# Mutating a minibinder against a Gemmatimonadaceae PBP domain protein

The starting design was an 86-residue minibinder that laid several strands, their loops and a helix against a PBP domain-containing protein from a Gemmatimonadaceae bacterium.

Target sequence: MRSRLLVLLAGVAMLIGRPAAAQNNRFVLVVNAGNPTASLPTKDVSRIFRKDVTRWPDGSAIQPVELPAEAPARAEFTQRVHGKPVQAMVAFWQQQIFSGRAVPPLERKSDADVVEYVRSHPGAIGYVTAGTTLPSEVKAIAVQ

Starting binder: MKEKTFEAGDYTIRLQEIEEENEYKGAIVFFKDKNDPRGYKPAYVVRLKDPNDPKDYDVTLMNAKKYPKEVLEKVEEKLEEFLAEQ

This is the structural model for those sequences.
Amino acid sequence: MRSRLLVLLAGVAMLIGRPAAAQNNRFVLVVNAGNPTASLPTKDVSRIFRKDVTRWPDGSAIQPVELPAEAPARAEFTQRVHGKPVQAMVAFWQQQIFSGRAVPPLERKSDADVVEYVRSHPGAIGYVTAGTTLPSEVKAIAVQ
Amino acid sequence: MKEKTFEAGDYTIRLQEIEEENEYKGAIVFFKDKNDPRGYKPAYVVRLKDPNDPKDYDVTLMNAKKYPKEVLEKVEEKLEEFLAEQ
């Protein structure tokens, strides 16, 4: 019987050496279609994903969603948005947990899972691999 | 804040409840190696995806350490019990 904790650790191999079309590192920032936001400055995206900003302008809670640490889009997002490698942000979250200040954003295992979360949660913000098909309930927004 | 501690192999495990606005129940899973003086380290953050199924949760990995299978199996059992509590 496979442990869910063991299954997570085994997933790393799927990113290495996979024979597919050129690996796509680019990302697209996504929100619920009901969210009026059209674009965000890079600094504001960083504040959201570090949980320095926790509310949309209408007062509703922001629910940030990450891809797994091994995802190529996670590496690209983290570098463009935070100016850091993924491991530096993991270390940041370890410190936040130890100090009791915050816990990391929700993590979903795939682009499809992120899209489904954002579709079903009006306050959600996530990112997916560029080229991911978005249903009408999910919209892409610009990072400026 | 709810907390549970138990032993599994060479580790002491702490489960610490997380409650977040607009999210189902979650937990931080800390491991303390009995032979390591540095104390507890966060290993996983988990969150239910379905409030009626304590086996249906997302896992965020907080470190790269591999733990023995039998330890992880006991942690999973206790975690399911913990997430199922009201």

The binder's strands covered a hydrophobic patch around target Ile97, Val103 and Pro104. An acidic loop reached toward target Lys51 and Arg55, while the helix and nearby strands held the target's leucine-rich N-terminal segment.

All structures, and all judgments of stronger or weaker binding, were computed rather than measured. Each candidate was compared with the baseline, the best design so far, and only improvements were carried forward.

## N22S

Binder Asn22, in the acidic loop, made a backbone hydrogen bond to target Gln63. Serine presumably made the binder inferior to the baseline. It found no stable partner, and its neighbours lost target Ala61 and Tyr117, suggesting that asparagine helped position the loop.

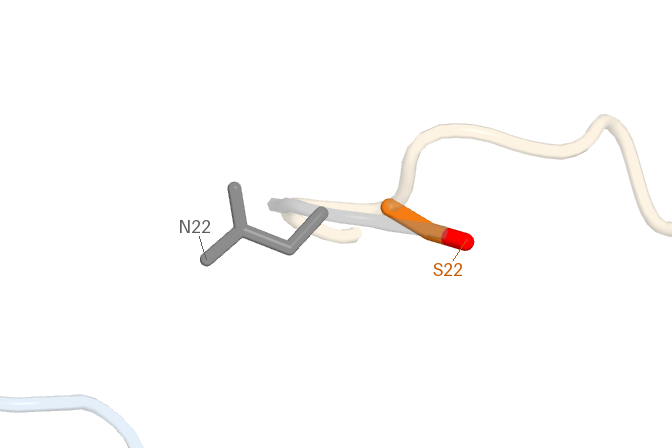
N22S, with the old binder overlaid on the new pose, the old side chain gray and the new orange; target residues, blue in other close-ups, are too distant to appear. Only one of the repeated predictions is pictured each time, with dashes for its possible hydrogen bonds; some don't hold up in repeat predictions, and the text doesn't count them.

## L61M

Binder Leu61, on the fifth strand, rested against target Leu8. Methionine was predicted to be neutral for binding. It touched target Leu9 instead, apparently trading one hydrophobic contact for an equivalent one.

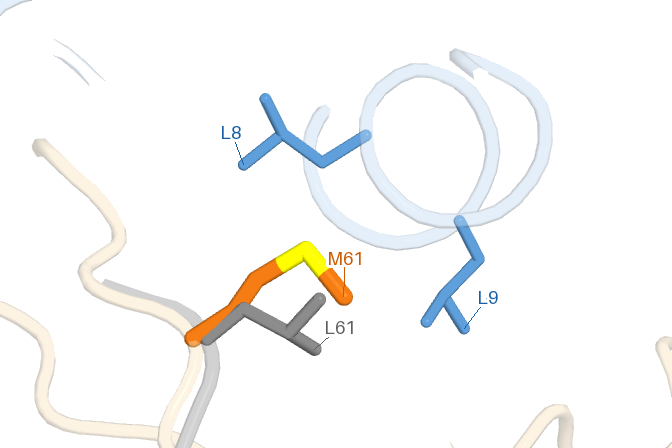
L61M with target Leu8 and Leu9.

## E76F

Binder Glu76, on the helix, hydrogen-bonded to target Ser3 and the backbone of Arg4 and Leu5. The prediction for phenylalanine was reduced binding. The ring made no lasting contact, and nearby strand residues lost target Arg4 and Leu5. The carboxylate probably anchored this segment through hydrogen bonds that phenylalanine cannot make.

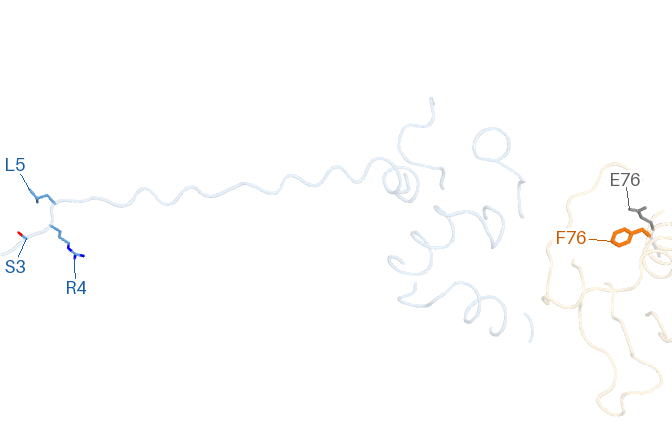
E76F with target Ser3, Arg4 and Leu5.

## P42L

Binder Pro42, on the fourth strand, lay against target Gln94, Ile97 and Phe98. Leucine was a step backward in modelled binding. It kept those partners, and binder Phe30 gained target Phe98, but binder Met62 lost target Ile97. The extra bulk may have disturbed the neighbouring packing.

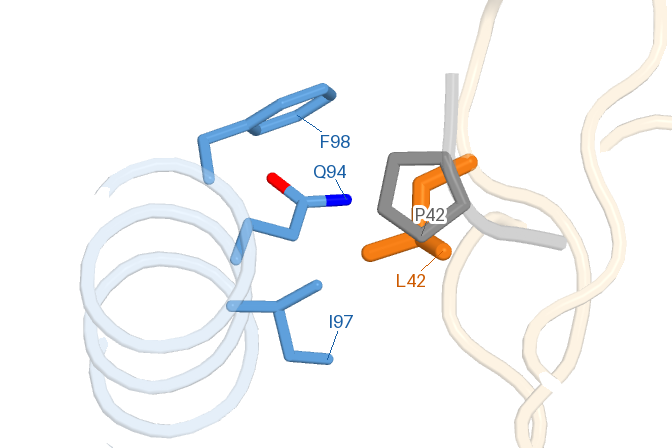
P42L with target Gln94, Ile97 and Phe98.

## L72W

Binder Leu72, on the helix, met target Leu5 and Leu6. Tryptophan gave a binder expected to be inferior to the baseline. It held neither leucine, and strand contacts with target Arg4 and Leu5 disappeared. The indole was probably too large for this junction.

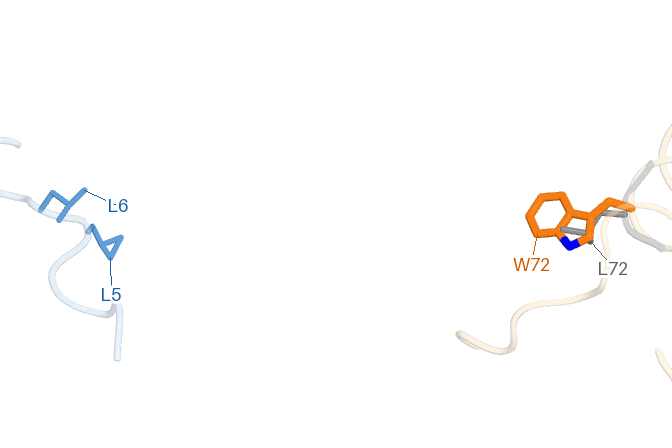
L72W with target Leu5 and Leu6.

## E21T

Binder Glu21, in the acidic loop, formed a salt bridge with target Arg55 and touched Ala61. Threonine was predicted to be detrimental to binding. It kept only the alanine contact, so the missing charge pair was a likely cost.

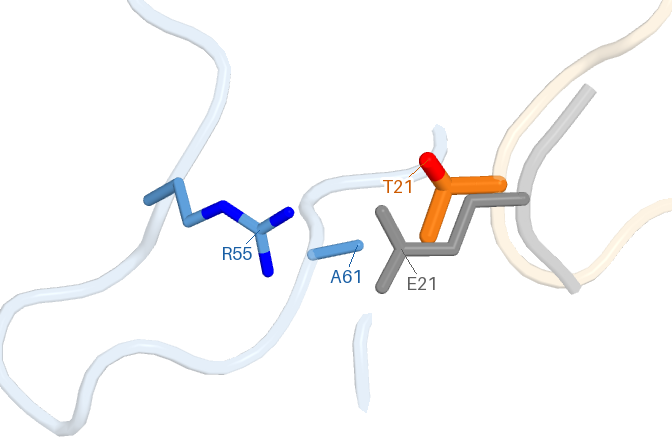
E21T with target Arg55 and Ala61.

## R47L

Binder Arg47, on the fourth strand, hydrogen-bonded to the backbone of target Pro104 and leaned on Leu106, close to the like charge of target Lys51. The computed call for leucine was greatly reduced binding. The Leu106 contact survived, but the hydrogen bond went, and the acidic loop lost target Ala61, Gln63 and Tyr117. Arginine's reach and backbone bonding apparently outweighed any repulsion.

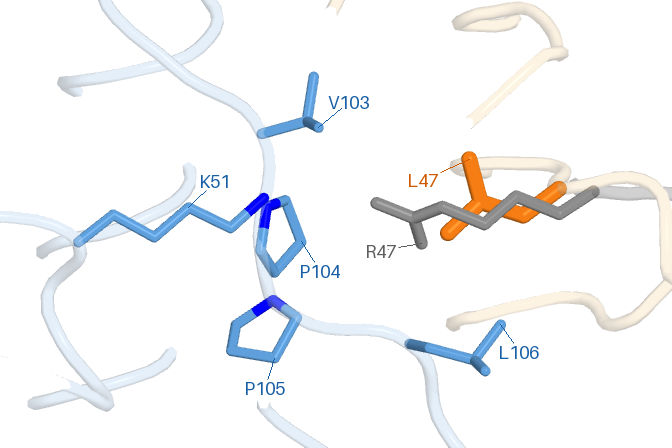
R47L with target Lys51 and Val103 through Leu106.

## E21R

Binder Glu21, the partner of target Arg55 and Ala61, next became arginine. In predicted binding, this was a step back from the baseline. A positive charge now sat beside Arg55 and the Ala61 contact was gone, so repulsion had probably replaced attraction.

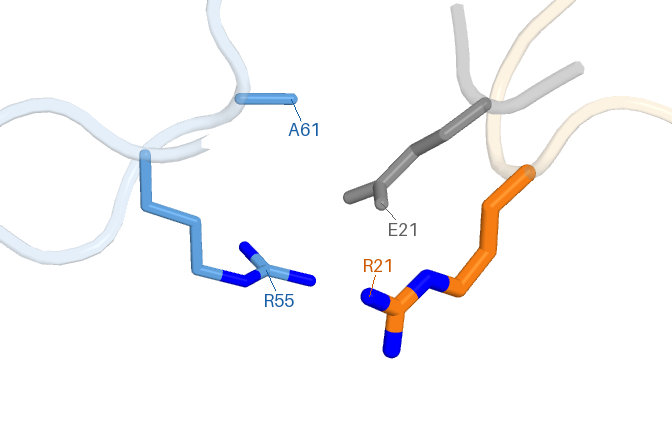
E21R with target Arg55 and Ala61.

## E21D

Aspartate shortened binder Glu21, which reached both target Arg55 and Ala61, by one methylene. This presumably left the binder inferior to the baseline. The salt bridge remained, but the Ala61 contact did not, suggesting that length mattered alongside charge. As with threonine and arginine, binder Asn22 also lost its hydrogen bond to target Gln63.

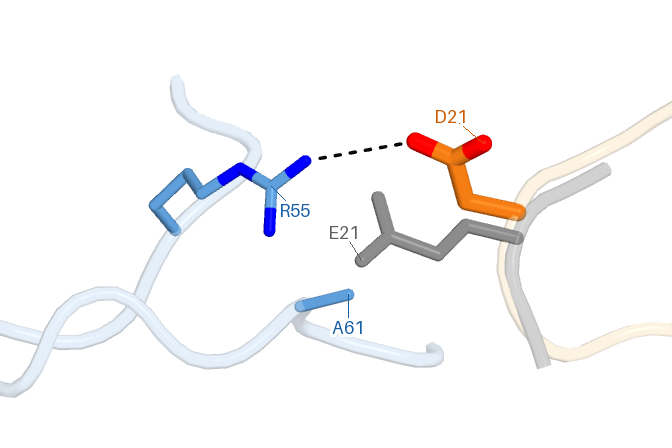
E21D with target Arg55 and Ala61.

## R47W

Binder Arg47, which engaged target Pro104 and Leu106, became tryptophan. The mutation was predicted to be detrimental to binding. The ring spread across target Pro104 through Glu107, and adjacent binder residues gained contacts with target Arg108 and Asp113. That broader contact may explain why it cost less than leucine, though it seemingly could not replace the lost hydrogen bond to Pro104.

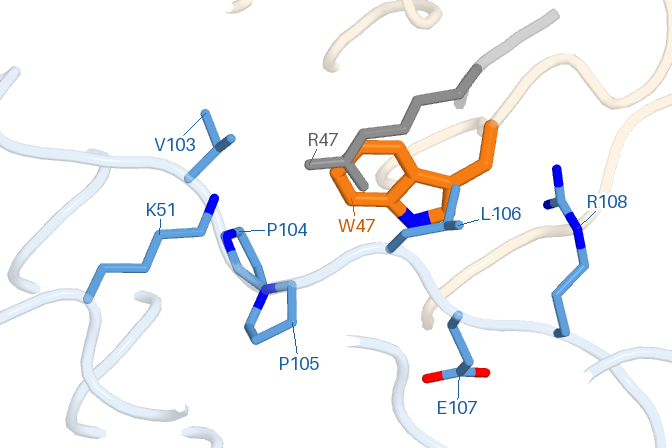
R47W with target Lys51 and Val103 through Arg108.

## D58A

Binder Asp58, on the fifth strand, touched target Leu106 and formed a salt bridge with Arg108. The prediction for alanine was enhanced binding, and D58A joined the baseline. Alanine only grazed target Glu107 and Arg108, and several contacts elsewhere were lost, so the contacts do not explain the gain. Possibly the salt bridge had not repaid the cost of stripping water from the carboxylate.

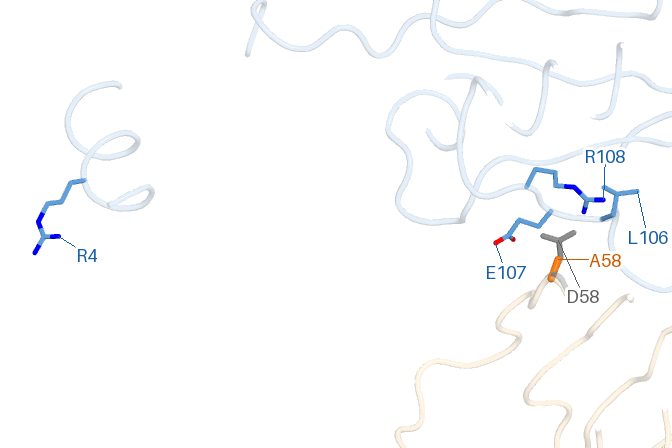
D58A with target Arg4, Leu106, Glu107 and Arg108.

## R47I

In the new baseline, binder Arg47 still bonded to the backbone of target Pro104 and touched Leu106. Isoleucine was a large step backward in predicted binding. The binder could not be placed reliably, leaving no contacts to interpret, but isoleucine, like leucine, has no side-chain hydrogen-bond donor.

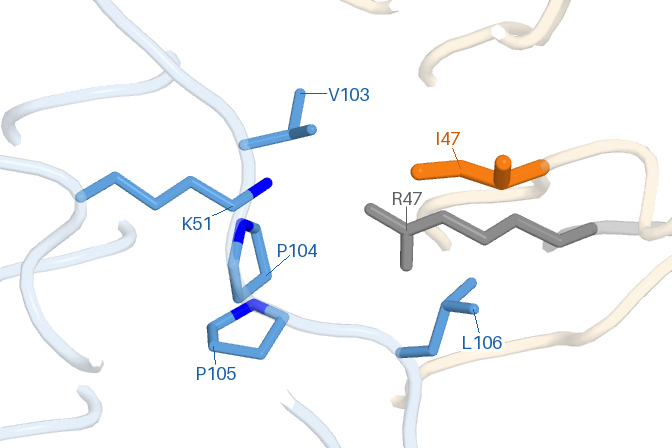
R47I with target Lys51 and Val103 through Leu106.

## E23V

Binder Glu23, in the acidic loop, touched target Leu106 and hydrogen-bonded to Tyr117. Valine presumably made the binder superior to the baseline, and it was carried forward with D58A. It kept only the Leu106 contact, while binder Arg47 gained a hydrogen bond to the backbone of target Pro105. A small nonpolar group probably suited the leucine better and may have let the arginine settle.

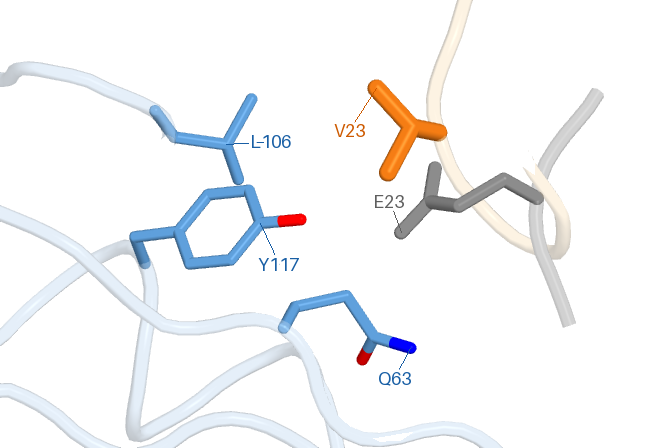
E23V with target Gln63, Leu106 and Tyr117.

## K69L

Binder Lys69, on the helix, lay alongside target Leu6. Leucine was predicted to be neutral for binding and was not kept. It merely brushed target Ser3 and Leu6, suggesting a peripheral position.

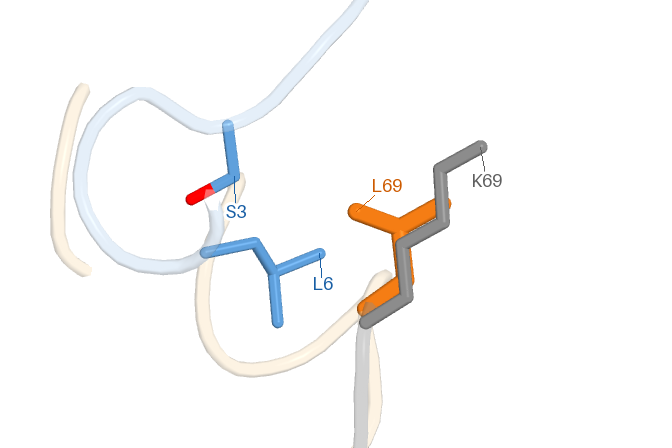
K69L with target Ser3 and Leu6.

## V23T

Binder Val23 rested on target Leu106, and threonine swapped one of its methyl groups for a hydroxyl. The computed call was reduced binding. Threonine hardly reached the leucine. Since the shapes are so similar, this supported a preference for nonpolar chemistry here.

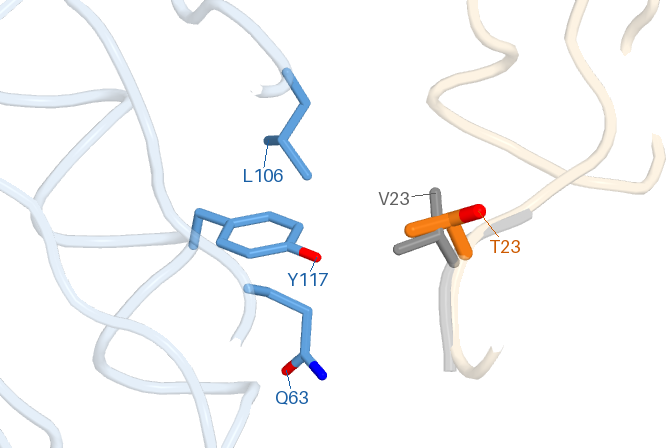
V23T with target Gln63, Leu106 and Tyr117.

## V59F

Binder Val59, on the fifth strand, contacted target Leu5 and Leu8. Phenylalanine was neither a gain nor a loss in modelled binding, so valine stayed. The ring left both leucines and skimmed target Glu107, to which binder Thr60 gained a hydrogen bond. These changes may have cancelled out.

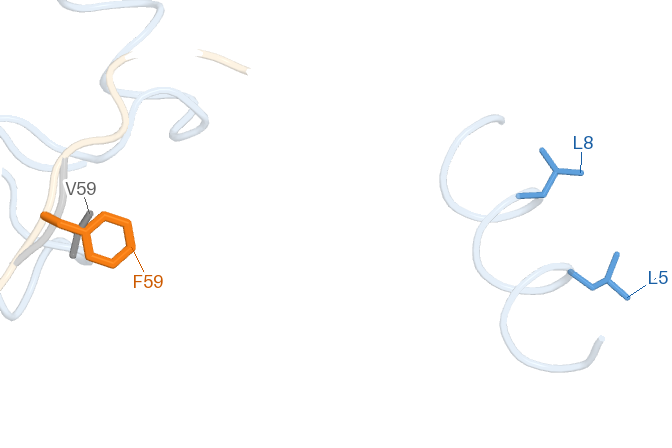
V59F with target Leu5 and Leu8.

## K55W

Binder Lys55, in a loop, made a backbone hydrogen bond to target Arg4. Tryptophan gave a binder expected to be far inferior to the baseline. It lay against target Arg2 instead, while the acidic loop lost target Ala61 and Leu106. Those distant losses hint that the whole binder had shifted.

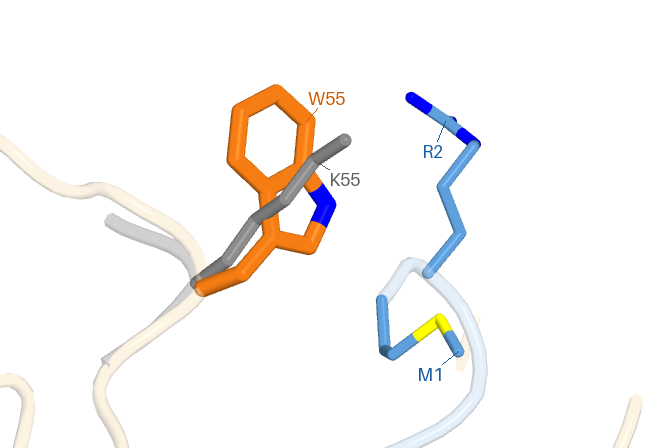
K55W with target Met1 and Arg2.

## E21H

Binder Glu21 still paired with target Arg55 and touched Ala61. Histidine was predicted to be detrimental to binding. Like threonine, it kept the alanine contact without the salt bridge, consistent with a need for both negative charge and reach.

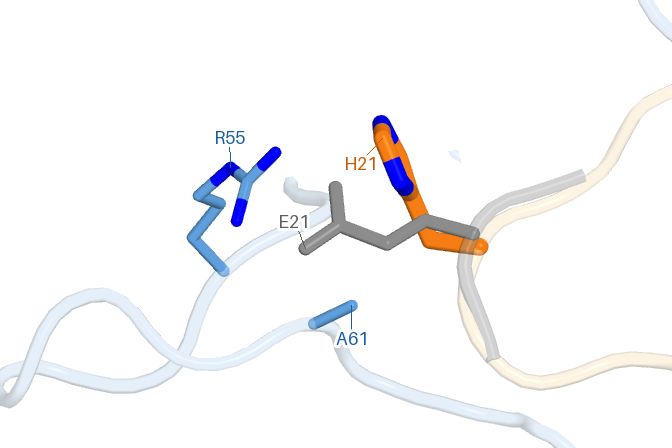
E21H with target Arg55 and Ala61.

## The final design and what the target wants

The best design carried D58A and E23V. It was predicted to bind better than the starting design, and its interface was modelled with confidence.

Final binder: MKEKTFEAGDYTIRLQEIEEENVYKGAIVFFKDKNDPRGYKPAYVVRLKDPNDPKDYAVTLMNAKKYPKEVLEKVEEKLEEFLAEQ

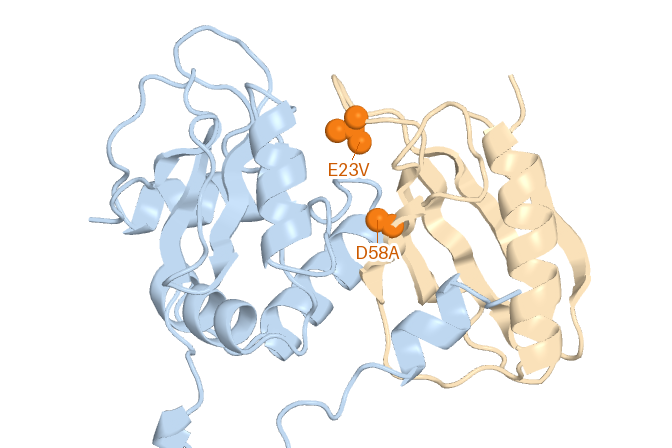
The final complex, with the target pale blue, the binder pale orange, and binder Val23 and Ala58 as orange spheres.

The predictions favored arginine at binder position 47, bonding to the backbone of target Pro104 and Pro105, and glutamate at position 21, reaching both target Arg55 and Ala61. Against the target's N-terminal segment, they favored hydrogen bonding from binder Glu76 and the moderate hydrophobic bulk of Leu72. Binder position 23 did best with a small nonpolar side chain, position 58 with alanine despite the lost salt bridge, and position 22 with asparagine. Binder Ile18, Ile28, Phe30, Val45 and Met62 covered the hydrophobic patch, although no mutation tested them.

Binder positions 59, 61 and 69 each tolerated the hydrophobic replacement tried, without benefit. The predictions argued against bulkier residues at binder positions 42, 55 and 72, against shortening or neutralizing the acid at 21 or reversing its charge, and against replacing the backbone-binding side chains at 47 and 76 with hydrophobic ones.